# Substitutions in a nanobody against a DUF960 protein

The target is the DUF960 domain-containing protein from Butyricicoccus pullicaecorum.

Target sequence: MKPRYITCGIQTTIPPWLQTLLWYMRDSMEVSERDYLQIFHLSCDGDRQRIEHTQEQPEYKHIVTIPGEQPVEVKVYIIEDPDHITMLLADEY

Starting nanobody, numbered sequentially along the chain: QVQLVESGGGSVQAGGSLRLSCAASGSTFSINAMGWFRQAPGKEREGVAALRADYGTTYYANSVKGRFTVSLDNAKNTVYLQMNSLKPEDTALYYCAAAVKKTLFYLRPEAYEYWGQGTQVTVSA

Modelled complex:
């Protein structure tokens, strides 16, 4: 397994349970091939946390809406490089 | 400034192969990525293959994986697109592009600042 990192922005913005869920959603993708870039659009759906997970090649889209006390509104990337994988806020790139 | 000149287009029957070339000149040391794009009549320009300069990693549209290969000859400042097992749906005007700004989206046209004039590829059934 490649080493995994999170940025300061992820650490301060995304609660640990949600970080774990995003990693799980990437790891459990039912797709022929995982792309280097995973895109997560986190949004509020009332009191619920909506997560739209996409990649470009091959196209993949999976939406999950779950209970959450304080839903976050932010875009998150998981980027795979040859020797490591990083979770970061989109605006940190 | 970067100038890009494509060559190698032509007509081929389905199942055939073609090799496109893109010669880069000018401020080539500033290039962060090179990409191949294509546009069929009535369709939007789409990413086909790309190569990042830092790691040398290559990226492919799902529709061409296993059939197309992008490569770079640093000595000639030339990027190639080897197209095998060609299909009629590969028919398009093919463009070479270069990005000098850092980008994450290697197969999006918006990531690229410099473009060639294009070379036509036609694949008959």
């Amino acid at each position: 397994m490649k080493p995994r990192y999170i940025t300061c922005g992820i650490q301060t913005t995304i609660p640990p349970w949600l970080q774990t869920l995003l990693w799980y959603m990437r790891d459990s993708m039912e797709v022929s091939e995982r792309d280097y870039l995973q895109i997560f659009h986190l949004s509020c759906d009332g009191d619920r946390q909506r997560i739209e997970h996409t990649q470009e090649q091959p196209e993949y889209k999976h939406i999950v809406t779950i209970p959450g006390e304080q839903p976050v509104e932010v875009k998150v990337y998981i980027i795979e490089d040859p020797d490591h994988i990083t979770m970061l806020l989109a605006d940190e790139y | 400034q970067v100038q890009l000149v494509e060559s190698g287009g032509g007509s081929v029957q389905a199942g055939g192969s073609l090799r496109l070339s893109c010669a880069a000149s000018g401020s080539t040391f500033s290039i962060n990525a090179m990409g191949w794009f294509r546009q069929a009549p009535g369709k939007e320009r789409e990413g086909v293959a790309a190569l990042r300069a830092d790691y040398g990693t290559t990226y492919y549209a799902n529709s061409v994986k296993g059939r197309f290969t992008v490569s770079l000859d640093n000595a000639k400042n030339t990027v190639y697109l080897q197209m095998n097992s060609l299909k009629p749906e590969d028919t398009a005007l093919y463009y070479c592009a270069a990005a000098v700004k850092k980008t994450l989206f290697y197969l999006r046209p918006e990531a690229y600042e410099y473009w060639g004039q294009g070379t036509q590829v036609t694949v008959s059934a």

All structures and binding effects here are computed predictions that only experiments could confirm.

## F105Y

Phe105, in the nanobody's CDR3, rests against the target's Leu37 and Tyr77. Changing it to tyrosine is predicted to impair binding severely, and no reliable bound structure emerges. The added hydroxyl probably fits poorly against this nonpolar surface.

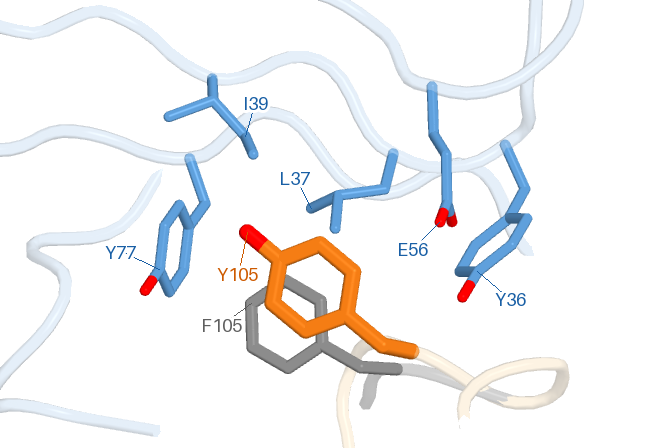
F105Y (old side chain gray, new orange) is shown with target Tyr36, Leu37, Ile39, Glu56 and Tyr77 (blue). The close-ups each come from a single predicted structure, whose polar contacts are dashed; some don't hold up in repeat predictions, and the text doesn't count them.

## R52N

In CDR2, Arg52 forms a salt bridge with the target's Asp81. Asparagine brings a large predicted loss and leaves the binding mode uncertain. Short and neutral, it presumably cannot replace the charge pairing.

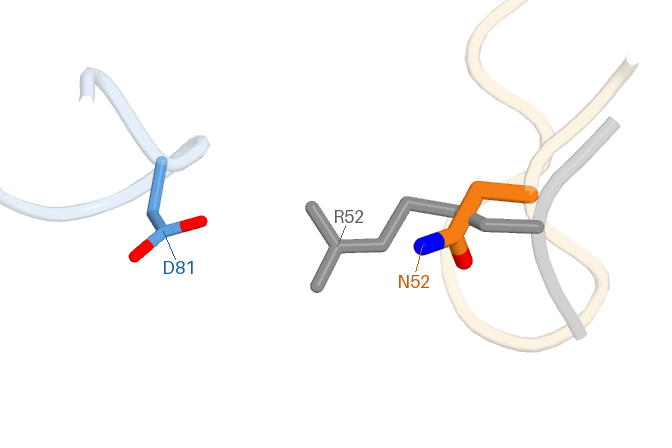
R52N is shown with target Asp81.

## L104P

Leu104 of CDR3 contacts the target's Leu37, Tyr77, Ile79 and Tyr93, while its backbone hydrogen-bonds to target Tyr36. Proline is predicted to improve binding, making this the best design so far.

Pro104 keeps these contacts except Ile79. Among other shifts, nanobody Phe105 reaches target Ile39, and framework Tyr60 gains a backbone hydrogen bond to target Gln57. The compact nonpolar ring may suit this patch while steadying the loop.

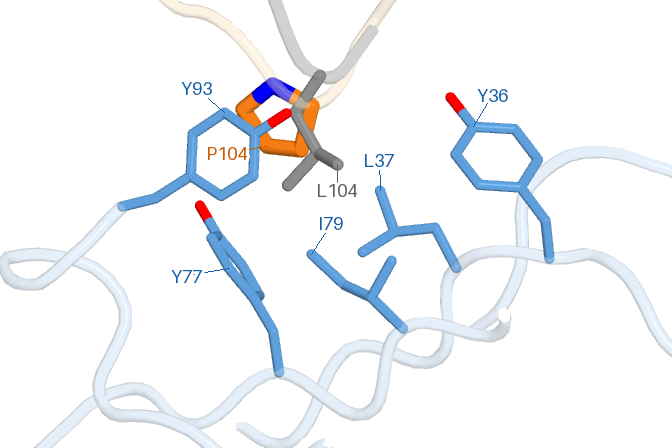
L104P is shown with target Tyr36, Leu37, Tyr77, Ile79 and Tyr93.

## P104Y

Tyrosine replaces the nanobody's Pro104, which lies against target Leu37, Tyr77 and Tyr93. The result is a large predicted loss, with no dependable placement on the target. The aromatic side chain is probably too bulky here.

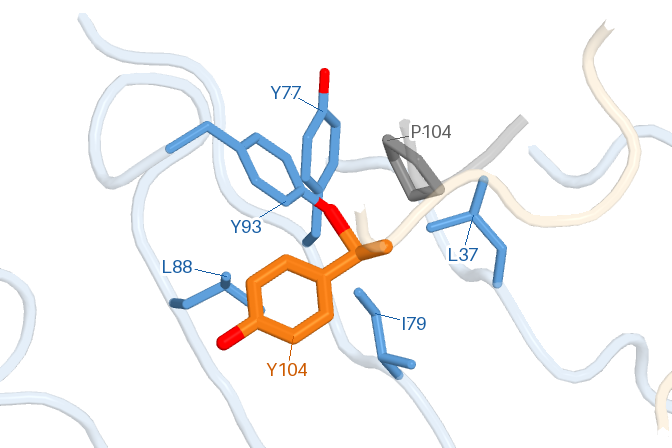
P104Y is shown with target Leu37, Tyr77, Ile79, Leu88 and Tyr93.

## P104I

Isoleucine takes the place of Pro104 on the same target patch. Predicted binding is essentially unchanged, so proline stays.

Ile104 recovers the contact with target Ile79, but the nanobody's new contacts through Tyr60 and Phe105 disappear. The site seems to accept different nonpolar shapes of modest size. Both proline and isoleucine restrict the backbone more than leucine, which may be their shared advantage.

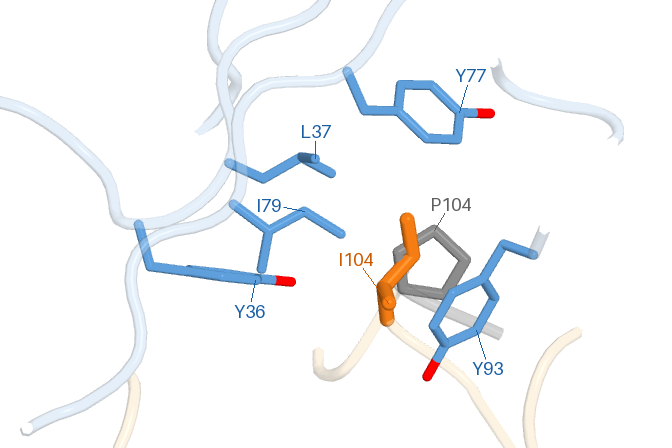
P104I is shown with target Tyr36, Leu37, Tyr77, Ile79 and Tyr93.

## Y106F

In the best design so far, CDR3's Tyr106 leans on target Tyr36, bonds to it through the backbone, and hydrogen-bonds to target Tyr93. Phenylalanine gives a predicted gain and is carried forward.

Phe106 preserves the interactions with Tyr36 and drops the bond to Tyr93. That bond may not have repaid the cost of stripping water from the hydroxyl.

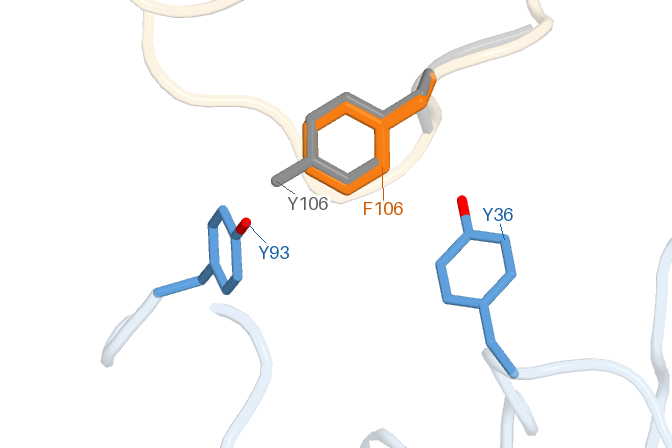
Y106F is shown with target Tyr36 and Tyr93.

## R52F

Nanobody Arg52, the salt-bridge partner of target Asp81, becomes phenylalanine. This is predicted to impair binding sharply. Phe52 finds no lasting contact, and the framework's hold on target Gln57 loosens. Since neither a neutral polar residue nor a large nonpolar one replaces arginine, its charge probably matters.

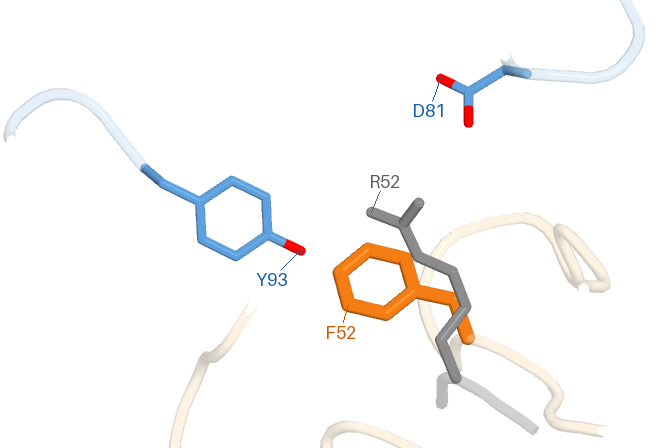
R52F is shown with target Asp81 and Tyr93.

## N32Y

Asn32, in CDR1, has no consistent contact with the target. Tyrosine here is predicted to improve binding and joins the best design so far. Tyr32 hydrogen-bonds to target Tyr93, apparently spanning a gap too wide for asparagine.

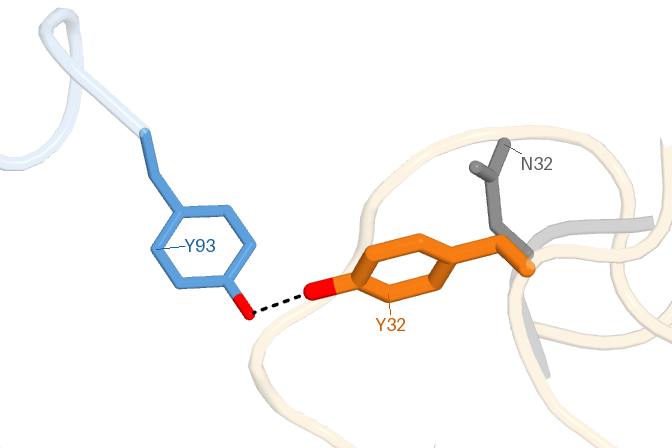
N32Y is shown with target Tyr93.

## P104E

Glutamate replaces nanobody Pro104 beside target Leu37, Tyr77 and Tyr93. A large predicted loss follows, and the complex cannot be modelled with confidence. Burying a negative charge among these hydrophobic side chains is likely to be costly.

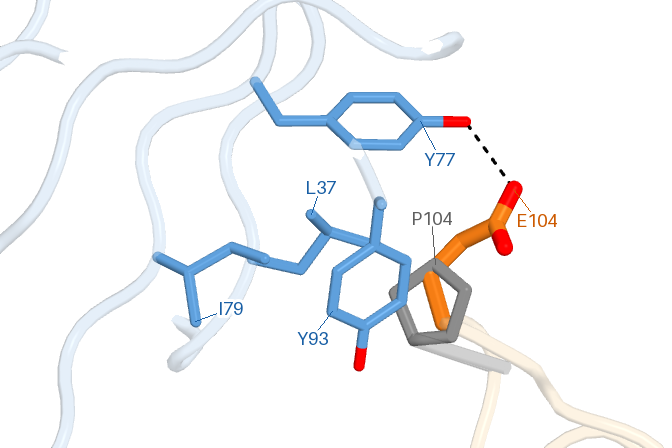
P104E is shown with target Leu37, Tyr77, Ile79 and Tyr93.

## D54E, Y55V, T103S and A111S

In the best design so far, Asp54 and Tyr55 of CDR2 and Ala111 of CDR3 make no stable target contacts, while CDR3's Thr103 has a backbone hydrogen bond to target Tyr93. Together, the substitutions yield a predicted gain, and all are kept.

Ser103 only grazes Tyr93, and the other new residues make no steady contact. However, nanobody Tyr32 now also rests against Tyr93, and Phe105 reaches target Glu56. The loops may settle more favorably, but no single substitution can be credited.

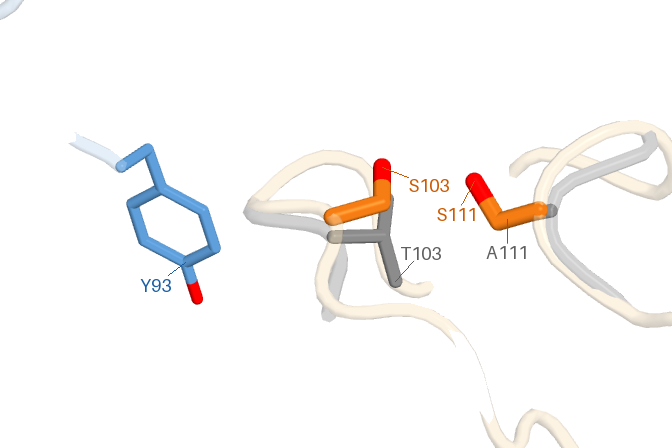
T103S and A111S are shown with target Tyr93.

## Y59W

Tyr59 of CDR2 sits against the target's Tyr36. Tryptophan is predicted to impair binding greatly. It still touches Tyr36, but nanobody Phe106 loses its backbone hydrogen bond to that residue, suggesting that the larger ring disturbs the neighboring CDR3.

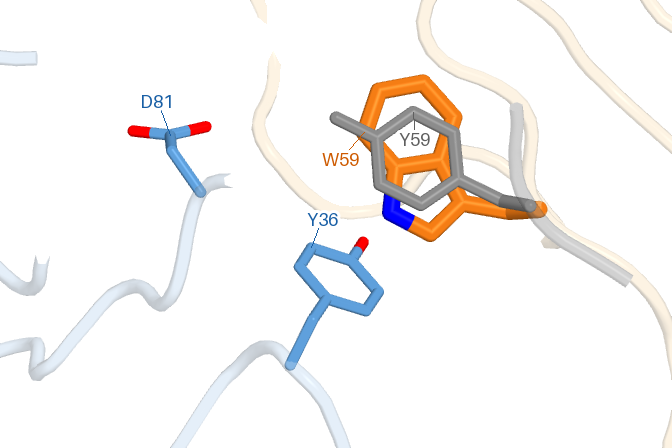
Y59W is shown with target Tyr36 and Asp81.

## Y59N

Asparagine replaces the same Tyr59 beside target Tyr36. The predicted loss is large. Asn59 remains in contact, but nanobody Tyr60 loses its backbone bond to target Gln57, and Asn62 now touches target Pro58. With larger and smaller residues both faring poorly, tyrosine's size and shape seem well matched to this spot.

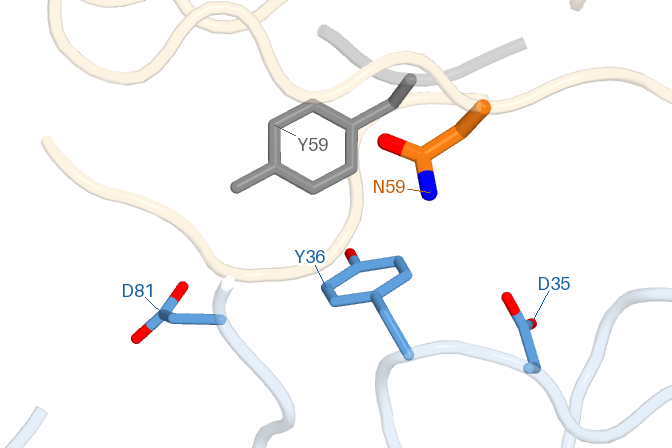
Y59N is shown with target Asp35, Tyr36 and Asp81.

## T57Q, S103V, P104A and F106G

Thr57 in CDR2 touches target Pro82. In CDR3, Ser103 brushes target Tyr93, Pro104 occupies the patch around target Leu37, and Phe106 lies against target Tyr36. The combined substitutions are predicted to impair binding severely, leaving no trustworthy bound arrangement. Alanine and glycine remove nonpolar surface and loosen the loop, a plausible cause, though the individual effects cannot be separated.

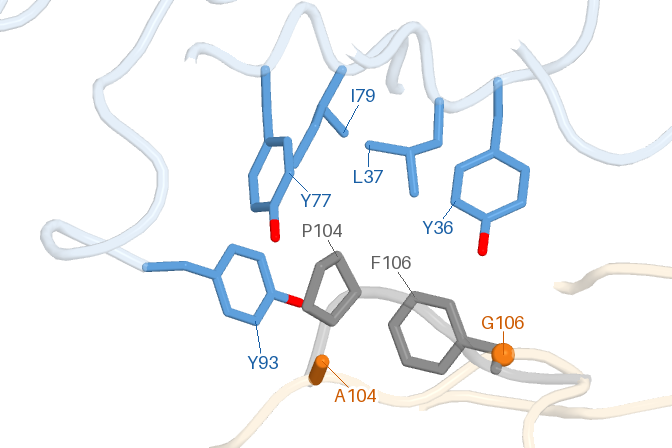
P104A and F106G, laid onto the earlier design's pose, are shown with target Tyr36, Leu37, Tyr77, Ile79 and Tyr93.

## S103V

Here the only substitution is valine for nanobody Ser103, which lightly touches target Tyr93. This produces a large predicted loss. Val103 makes the same faint contact, so the contacts offer no explanation. Because similarly shaped threonine was tolerated earlier, a hydroxyl may matter here. This substitution could also account for much of the preceding design's loss.

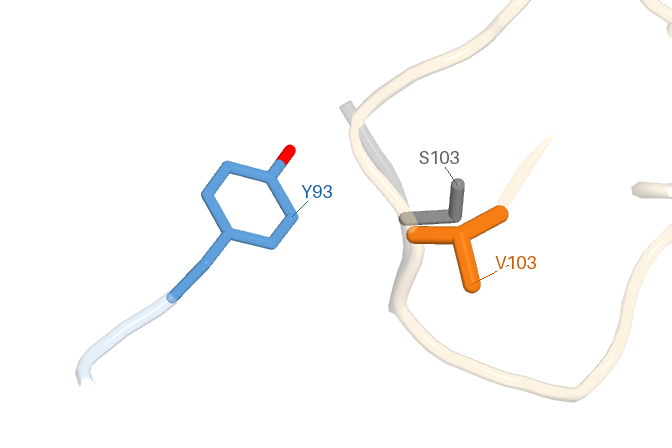
S103V is shown with target Tyr93.

## F106L

Nanobody Phe106 engages target Tyr36 through both ring and backbone. Leucine is predicted to impair binding markedly. The backbone hydrogen bond survives, but the side-chain contact goes, and framework contacts around target Gln57 rearrange. A flat aromatic ring probably covers Tyr36 in a way leucine cannot.

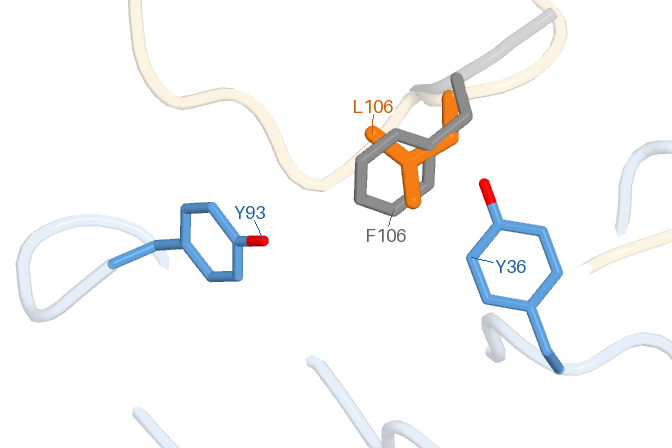
F106L is shown with target Tyr36 and Tyr93.

## T57V

Thr57 of CDR2, next to target Pro82, becomes valine. Predicted binding stays about the same, and threonine is retained. Val57 keeps the contact, suggesting that shape matters more here than the hydroxyl.

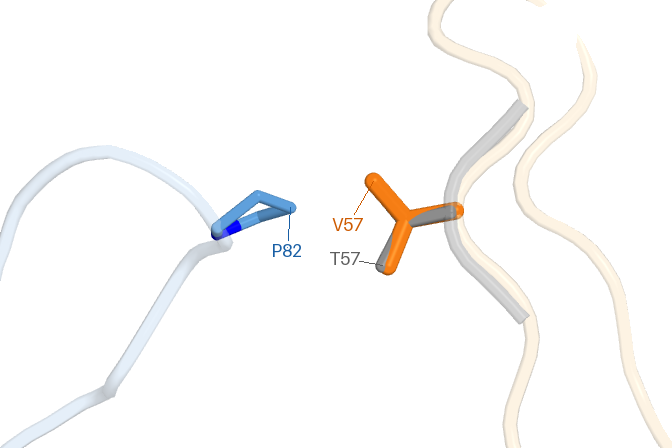
T57V is shown with target Pro82.

## The best design

The best design carries N32Y, D54E, Y55V, T103S, P104 in place of Leu104 (L104P), Y106F and A111S. It shows a large predicted gain over the starting nanobody, with a confidently modelled interface.

Final sequence: QVQLVESGGGSVQAGGSLRLSCAASGSTFSIYAMGWFRQAPGKEREGVAALRAEVGTTYYANSVKGRFTVSLDNAKNTVYLQMNSLKPEDTALYYCAAAVKKSPFFLRPESYEYWGQGTQVTVSA

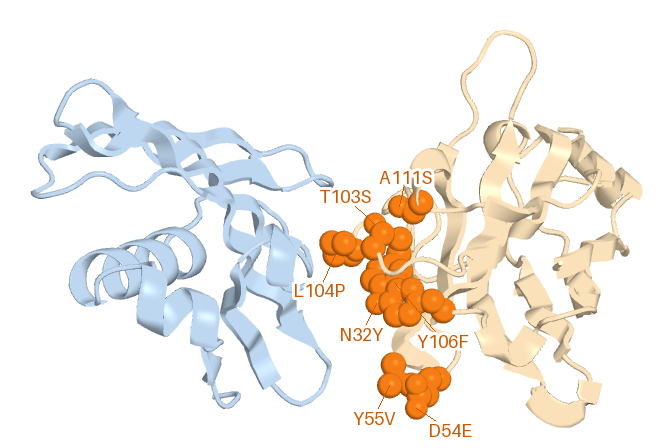
The final complex shows the target in pale blue and the nanobody in pale orange, with side chains that differ from the start as orange spheres.

## What this target wants from a binder

The predictions favor a nonpolar CDR3 core against the target's Tyr36, Leu37, Ile39, Tyr77 and Tyr93. Nanobody position 104 does best with proline or isoleucine, and positions 105 and 106 with phenylalanine. Around this core, the models favor Arg52 pairing with target Asp81, Tyr59 against target Tyr36, and Tyr32 reaching target Tyr93. Position 103 appears to prefer serine or threonine, while 57 accepts threonine or valine.

Nanobody Lys65 and Arg108 form salt bridges with target Glu33 and Glu56, respectively, and the backbones of Tyr60 and Asn62 bond to target Gln57, although none of these positions was varied.

The predictions argue against aromatic bulk or negative charge at 104, a ring hydroxyl at 105 or 106, losing the ring at 106, removing the charge at 52, resizing Tyr59, and placing valine at 103.